The target was an HTH merR-type domain-containing protein.

Target sequence: MLTFTRGKLSKMSGVHIETIRFYENEGVLPEPKRAHNGYRLYDKKYVLMLSFITEARKLDFSLKEIREIIKSLFEKQSKTEAEQLLEQKVEDIQHSIQELKKRKAAIQLLTKQTIANIS

Starting nanobody sequence: QVQLQESGGGLVQPGGSLRLSCAASGFTISTYSMSWVRQAPGEGREWVSSIYFLFGLTYYADSVKGRFTIARDNVKNTLYLLMDSLKSDDTAVYYCARADFWYWDLSWGQGTQVTVSS

Structure prediction before any mutation:
Amino acid sequence: MLTFTRGKLSKMSGVHIETIRFYENEGVLPEPKRAHNGYRLYDKKYVLMLSFITEARKLDFSLKEIREIIKSLFEKQSKTEAEQLLEQKVEDIQHSIQELKKRKAAIQLLTKQTIANIS
Amino acid sequence: QVQLQESGGGLVQPGGSLRLSCAASGFTISTYSMSWVRQAPGEGREWVSSIYFLFGLTYYADSVKGRFTIARDNVKNTLYLLMDSLKSDDTAVYYCARADFWYWDLSWGQGTQVTVSS
């Protein structure tokens, strides 16, 4: 199994080492297994986890939501639980879209009323 | 079967340009996050650029920002890296990588050599 230092994980993932430490401290990035000599064993899965965290943050997932998804896939190996968490996020986004559509429609109605009063 | 085939490397002078290609087969490139990673002689692998499956958002290492452009052609199922203003420090083997977050799998191609030499 290929392993890296935290510095090499940073280079391989493109995530700054201070950000990696932050994710570890917040529990988003799970504690790596340790060799019998005590040092951390970061492998390619950690590159993937950091990439996933980066993408999920861009999709407005909270650190808490990301932690639960990673725990489901990495620790529990439960794709079903991970799917449920992702579906809940989709539902939350769909609700936000509907609220924004209501705001858009209200503004459009105001614009039409203004145009009709002028003409 | 997942396959990634890089091409387009070669020898160029400093300041030159190259376009790398990564032909993908066995999967649809637009449904995965794709990356370019490079390995200089005697070095570990270093991330260069990524394009995420959602929104097509692109990200670059600081060392290549403004000089490199990642792009994909979903019809040809091909990932590109457009490299401009090449420097000797860009000399490396360049690998195309696919991230599968569902199965925690990172797939690589065989790489293509880029050599920047005066």

All structures and binding effects described here were predicted by computation, not measured.

The first candidate carried W102R/W104L in the binder's CDR3, and the predicted effect on binding was detrimental. Trp102 had rested against the target's Lys79, Ala82, Glu83 and Leu86, and Trp104 against its Lys45, Leu48, Met49, Leu73 and Phe74. Without both rings, the binder could not be placed reliably. Lost nonpolar packing was a likely cause, though neither edit could be blamed alone.

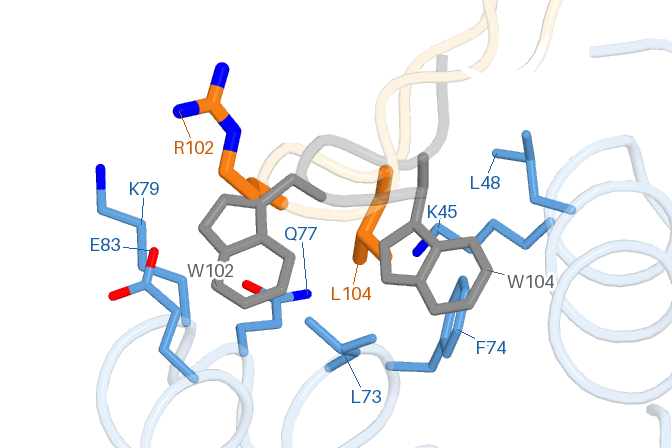
W102R/W104L, with old side chains in gray, new ones in orange and target residues, including Leu48, Phe74 and Lys79, in blue. In every panel, a dashed line is a polar contact in that particular model; the text follows the consensus of the predictions, so the two can differ.

The W104Y variant, set against the starting design, was predicted to be a roughly equivalent binder and was not kept. The smaller tyrosine gave up the target's Lys45, Leu48 and Met49, but retained Leu73 and Phe74 and hydrogen-bonded to the Leu73 backbone. That bond, with repacking of the binder's Phe101 and Trp102, may have offset the loss.

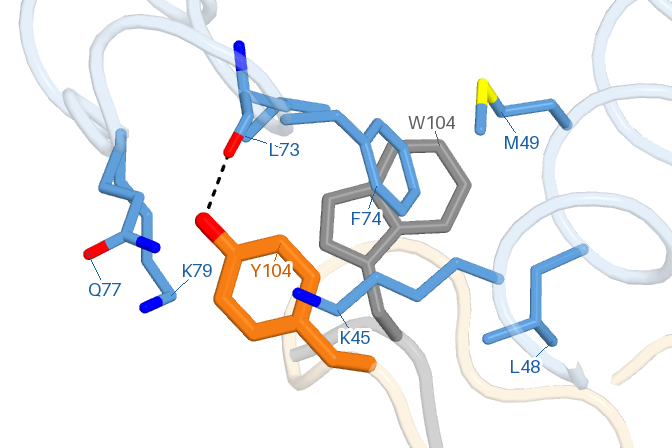
W104Y near the target's Leu48, Met49, Leu73 and Phe74.

Once F101G was in CDR3, predicted affinity was far lower. Phe101 had lain along a target helix, touching Leu48, Ser51, Phe52 and Glu55. Glycine offers no side chain to cover that surface and makes a loop more flexible, either of which could explain why no dependable complex emerged.

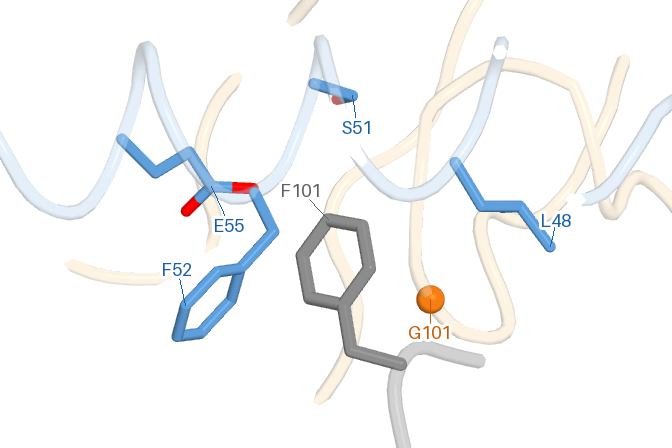
F101G, overlaid on the earlier pose, with the target's Leu48, Ser51, Phe52 and Glu55.

Next came F55T in CDR2, and the verdict was a predicted gain. Threonine touched the target's Leu59, as phenylalanine had, while the binder's Val37 lost contact with target Met12. A small polar side chain may have suited this site better than a bulky ring, but the contacts did not explain the gain. This candidate became the best design so far.

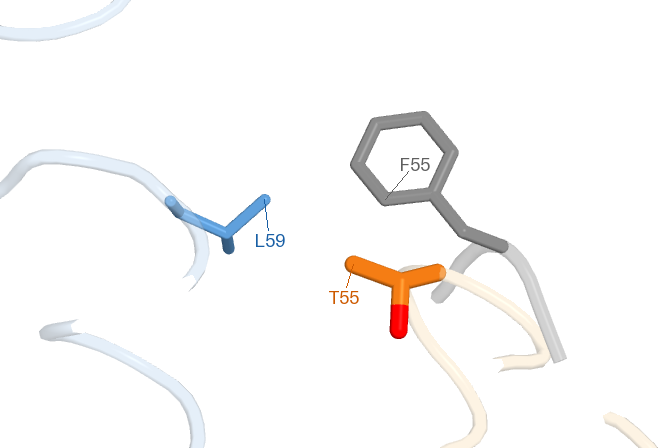
F55T beside the target's Leu59.

The computed effect of F101N on this new background was strongly detrimental. The ring's contacts with the target's Leu48, Ser51, Phe52 and Glu55 gave way to an uncertain binding arrangement. Asparagine fared badly just as glycine had, suggesting that the position needed nonpolar bulk.

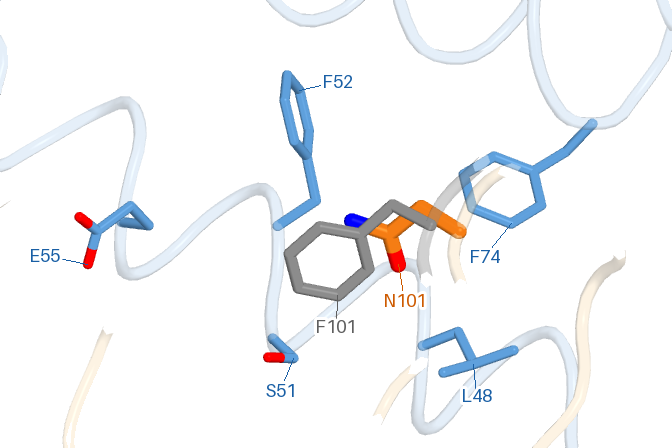
F101N near the target's Leu48, Phe52, Glu55 and Phe74.

The Y59F variant was modelled as binding about as well as the best design so far, and Tyr59 stayed. Either ring at this CDR2 position leaned on the target's Lys58, so the hydroxyl seemed dispensable. Elsewhere, target Glu55 gained a backbone hydrogen bond from the binder's Thr55 and lost contact with its Phe101.

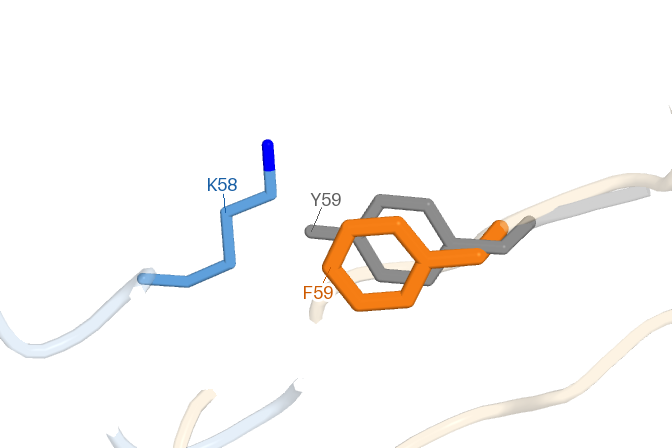
Y59F beside the target's Lys58.

With S33E/F101S in the sequence, expected affinity was far lower. Ser33 in CDR1 had hydrogen-bonded to the target's Glu55, on the helix that the binder's Phe101 also touched, and the variant found no convincing fit. Glutamate might have repelled Glu55, but the earlier edits at 101 suggested that losing the ring could have been enough.

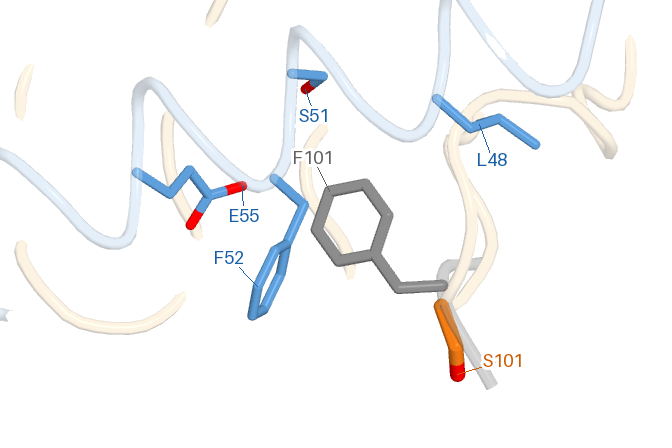
F101S, overlaid on the earlier pose, with the target's Leu48, Ser51, Phe52 and Glu55.

For W102D, the verdict was a predicted loss. Trp102 had spanned the target's Leu73, Lys79, Ala82, Glu83 and Leu86, whereas aspartate left the binder's placement unresolved. A short, charged side chain was probably a poor match for the leucines and alanine, even with a lysine nearby.

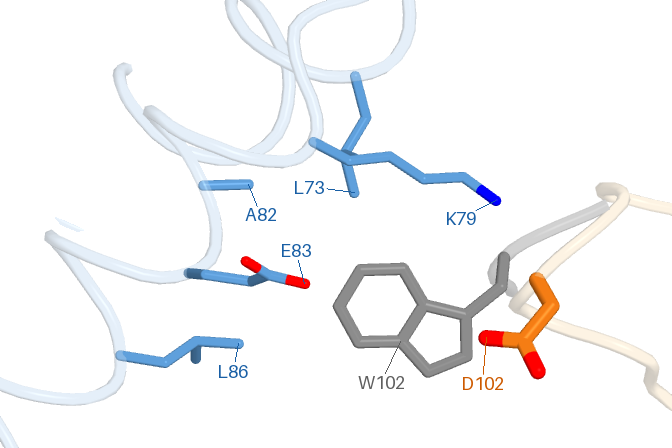
W102D among the target's Leu73, Lys79, Ala82, Glu83 and Leu86.

The predicted effect of Y103D/W104L in CDR3 was favorable. Tyr103 had simply rested against the target's Lys79, but Asp103 formed a salt bridge with it. Leu104 kept only target Phe74 from the tryptophan's broad patch, and the binder's Thr55 replaced its Ser33 as hydrogen-bond partner to target Glu55. The charge pair plausibly outweighed the lost packing, although this comparison could not separate the edits. Both were carried forward with F55T.

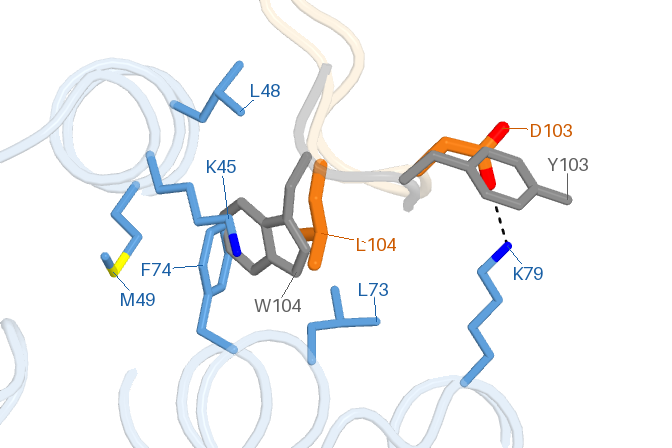
Y103D/W104L near the target's Leu48, Leu73, Phe74 and Lys79.

The T55N/W102R variant, set against that design, was a weaker predicted binder. Asn55 lacked threonine's hydrogen bond to the target's Glu55 and only grazed its Lys58 and Leu59. Arg102 skimmed target Lys79 and Glu83, abandoning Leu73, Ala82 and Leu86. Either loss could have contributed.

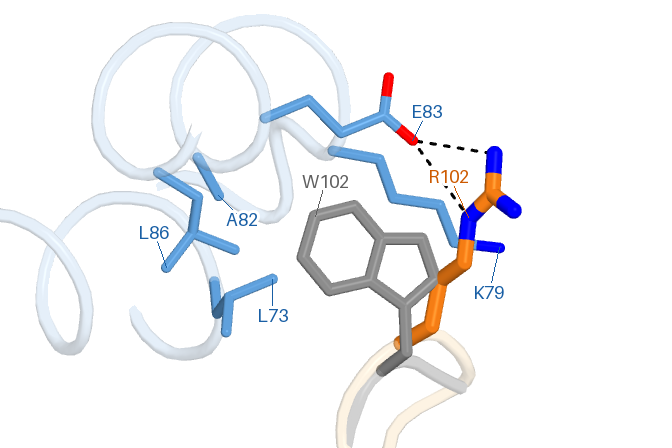
W102R among the target's Leu73, Lys79, Ala82, Glu83 and Leu86.

Once W102Q/L106Q was in CDR3, computed affinity fell steeply. Leu106 had nestled against the target's Lys44, Val47 and Leu48, and Trp102 against its patch around Ala82 and Leu86. With polar amides at both positions, no trustworthy complex was obtained, probably because two largely hydrophobic contacts were removed together.

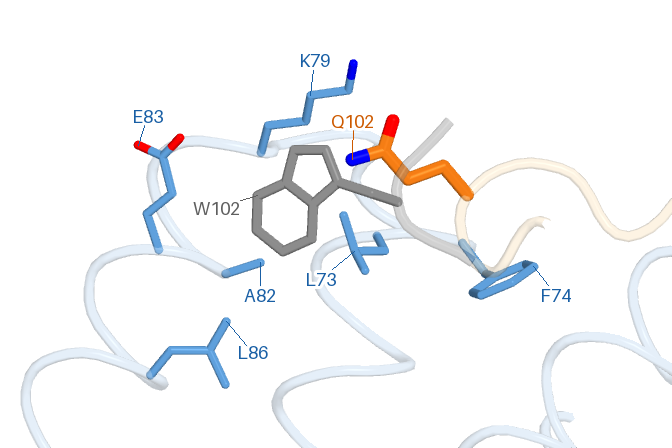
W102Q, overlaid on the earlier pose, with the target's Leu73, Lys79, Ala82 and Leu86.

The next candidate carried D105Y, and the verdict was a large predicted loss. Asp105 had only brushed the target's Leu48, yet with tyrosine the binder had no well-defined position. So faint a contact did not explain the result, though aspartate may have supported the shape of CDR3, or the ring may have lacked room.

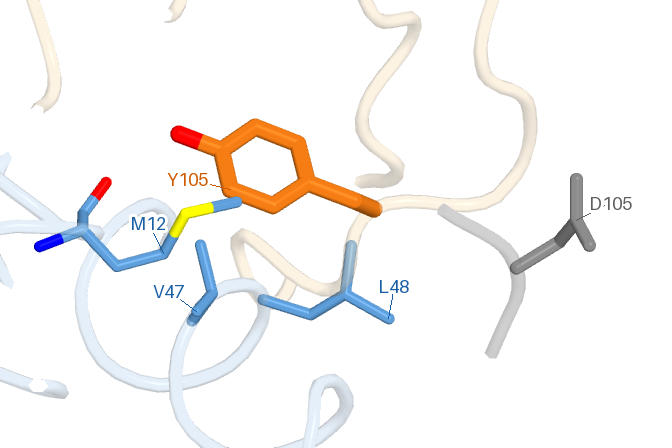
D105Y, overlaid on the earlier pose, with the target's Met12, Val47 and Leu48.

The modelled effect of L57K in CDR2 was strongly detrimental. Leu57 had lain against the target's Lys58, whose long hydrocarbon stem can suit a nonpolar partner. The variant could not be positioned with confidence, perhaps because it brought two positive charges together.

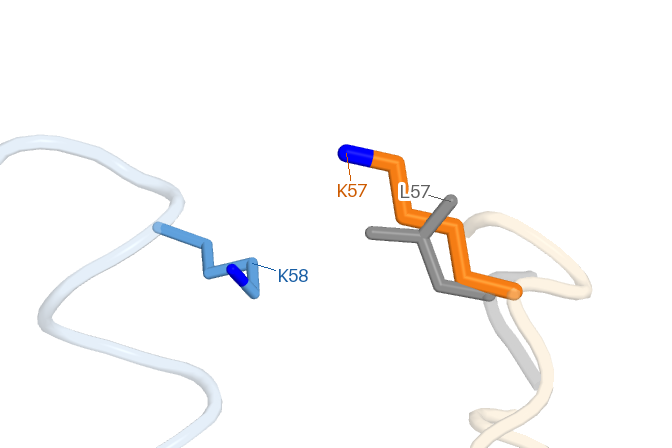
L57K, overlaid on the earlier pose, with the target's Lys58.

The T55N variant was predicted to bind more weakly than the best design so far. Asparagine still touched the target's Leu59 but lost threonine's packing and hydrogen bond with its Glu55. In the binder, Ser33 regained that partner, while Leu57 parted from target Lys58. Polarity alone thus seemed insufficient at 55, where threonine's compact shape and hydroxyl probably fitted better.

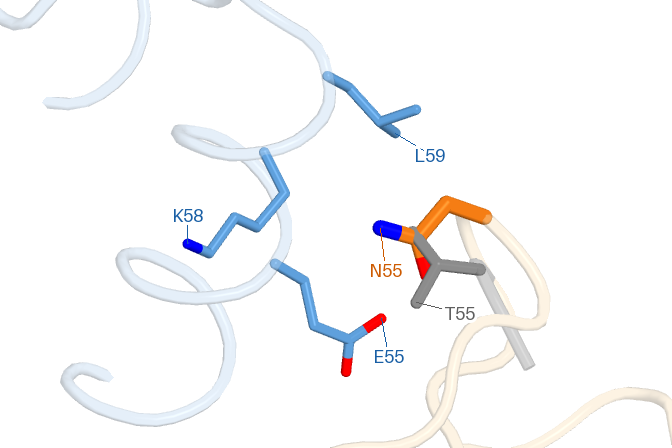
T55N near the target's Glu55, Lys58 and Leu59.

With L104W in the sequence, predicted affinity was higher. Leucine had reached only the target's Phe74, whereas the restored tryptophan added Lys45, Leu48, Met49 and Leu73, plus a backbone hydrogen bond to Lys44. Its broad ring apparently bridged the two helical segments better. This became the best design so far. It differed from the earlier F55T design only by Y103D, so the two successive gains also supported the aspartate.

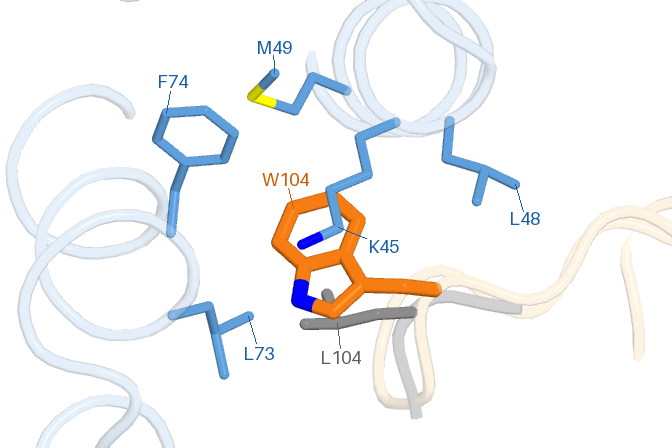
L104W among the target's Lys45, Leu48, Met49, Leu73 and Phe74.

For L106F, the verdict was a large computed loss. Phenylalanine met the same target residues as leucine: Lys44, Val47 and Leu48. Despite some new contacts elsewhere, the binder's Phe101 lost target Met49 and Leu73, and its Trp104 lost the bond to Lys44. The larger ring may have pushed CDR3 out of its close fit.

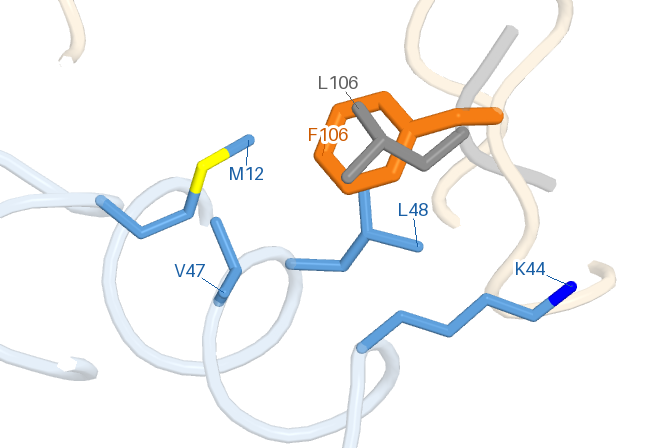
L106F near the target's Met12, Lys44, Val47 and Leu48.

The predicted effect of W102I was strongly detrimental. Tryptophan had covered the target's Leu73, Ala82 and Leu86, but isoleucine reached only Lys79. The binder's Phe101 also left target Met49 and Leu73, and a new salt bridge from its Asp105 to target Lys44 evidently did not compensate. Position 102 appeared to need breadth as well as hydrophobicity.

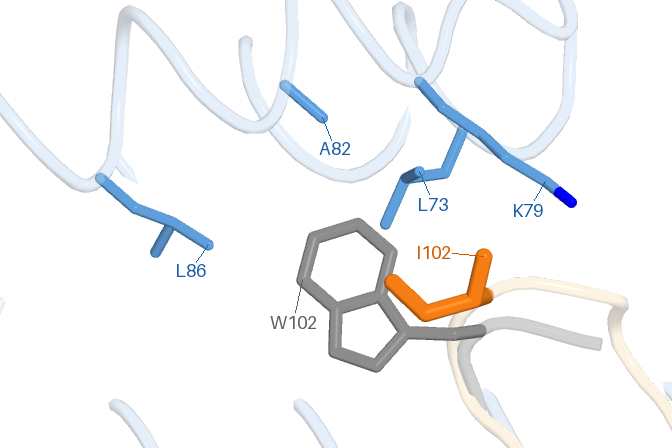
W102I among the target's Leu73, Lys79, Ala82 and Leu86.

The F101I/D103Y variant was computed to bind about as well as the best design so far and was not adopted. Isoleucine preserved phenylalanine's contacts with the target's Leu48, Met49, Phe52 and Leu73, suggesting that position 101 need not be aromatic. Tyr103 exchanged the salt bridge with target Lys79 for packing, while the binder's Trp102 gained contacts with Lys79 and Glu83. Opposing effects of the two edits could have cancelled.

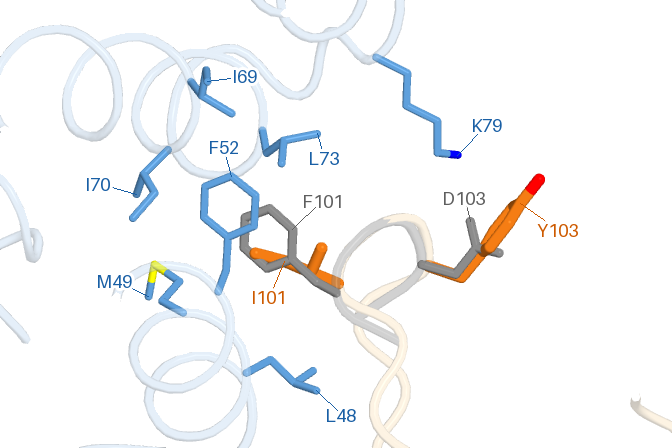
F101I/D103Y near the target's Leu48, Met49, Phe52, Leu73 and Lys79.

Once Y52W was in CDR2, expected affinity was lower. Tyrosine had fitted against the target's Ser51, Thr54 and Glu55, but tryptophan kept only Glu55, and the binder's Leu57 slipped off target Lys58. The larger ring probably could not lie as closely along the helix.

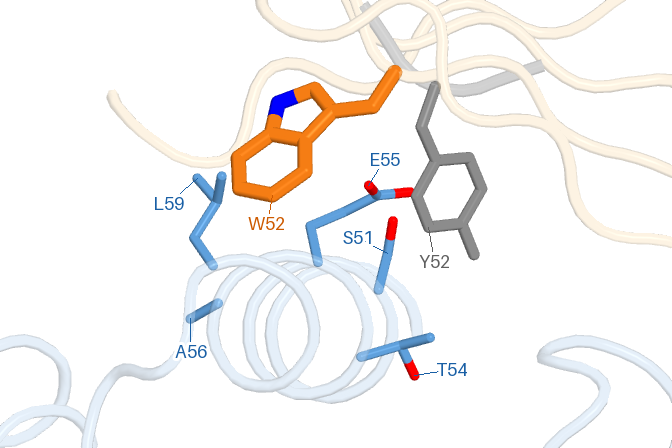
Y52W near the target's Ser51, Thr54 and Glu55.

The best design overall carried F55T/Y103D. It was predicted to bind far better than the start, although confidence in its modelled interface was only moderate.

Final sequence: QVQLQESGGGLVQPGGSLRLSCAASGFTISTYSMSWVRQAPGEGREWVSSIYFLTGLTYYADSVKGRFTIARDNVKNTLYLLMDSLKSDDTAVYYCARADFWDWDLSWGQGTQVTVSS

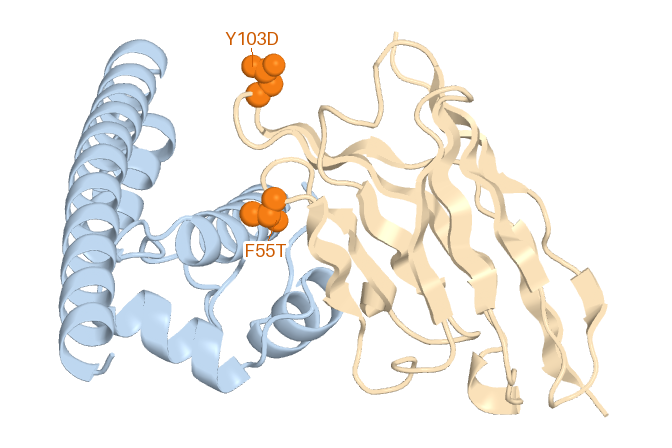
The final complex, with the target in pale blue, the binder in pale orange and the F55T/Y103D side chains as orange spheres.

Against this target, the predictions favored a binder whose CDR3 laid nonpolar side chains across the helices. That meant phenylalanine, or possibly isoleucine, at 101 against target Phe52 and its neighbors, tryptophan at 102 against target Leu73, Ala82 and Leu86, and leucine at 106. Position 104 preferred a large aromatic, with tyrosine matching tryptophan on the starting background. Beside this core, they favored aspartate at 103 to pair with target Lys79, threonine at 55 to hydrogen-bond with target Glu55, and retention of the binder's Tyr52, Leu57 and Asp105. Position 59 accepted tyrosine or phenylalanine. The predictions argued against glycine or small polar residues at 101, replacing Trp102, asparagine at 55, a positive charge at 57, and added bulk at 52, 105 or 106.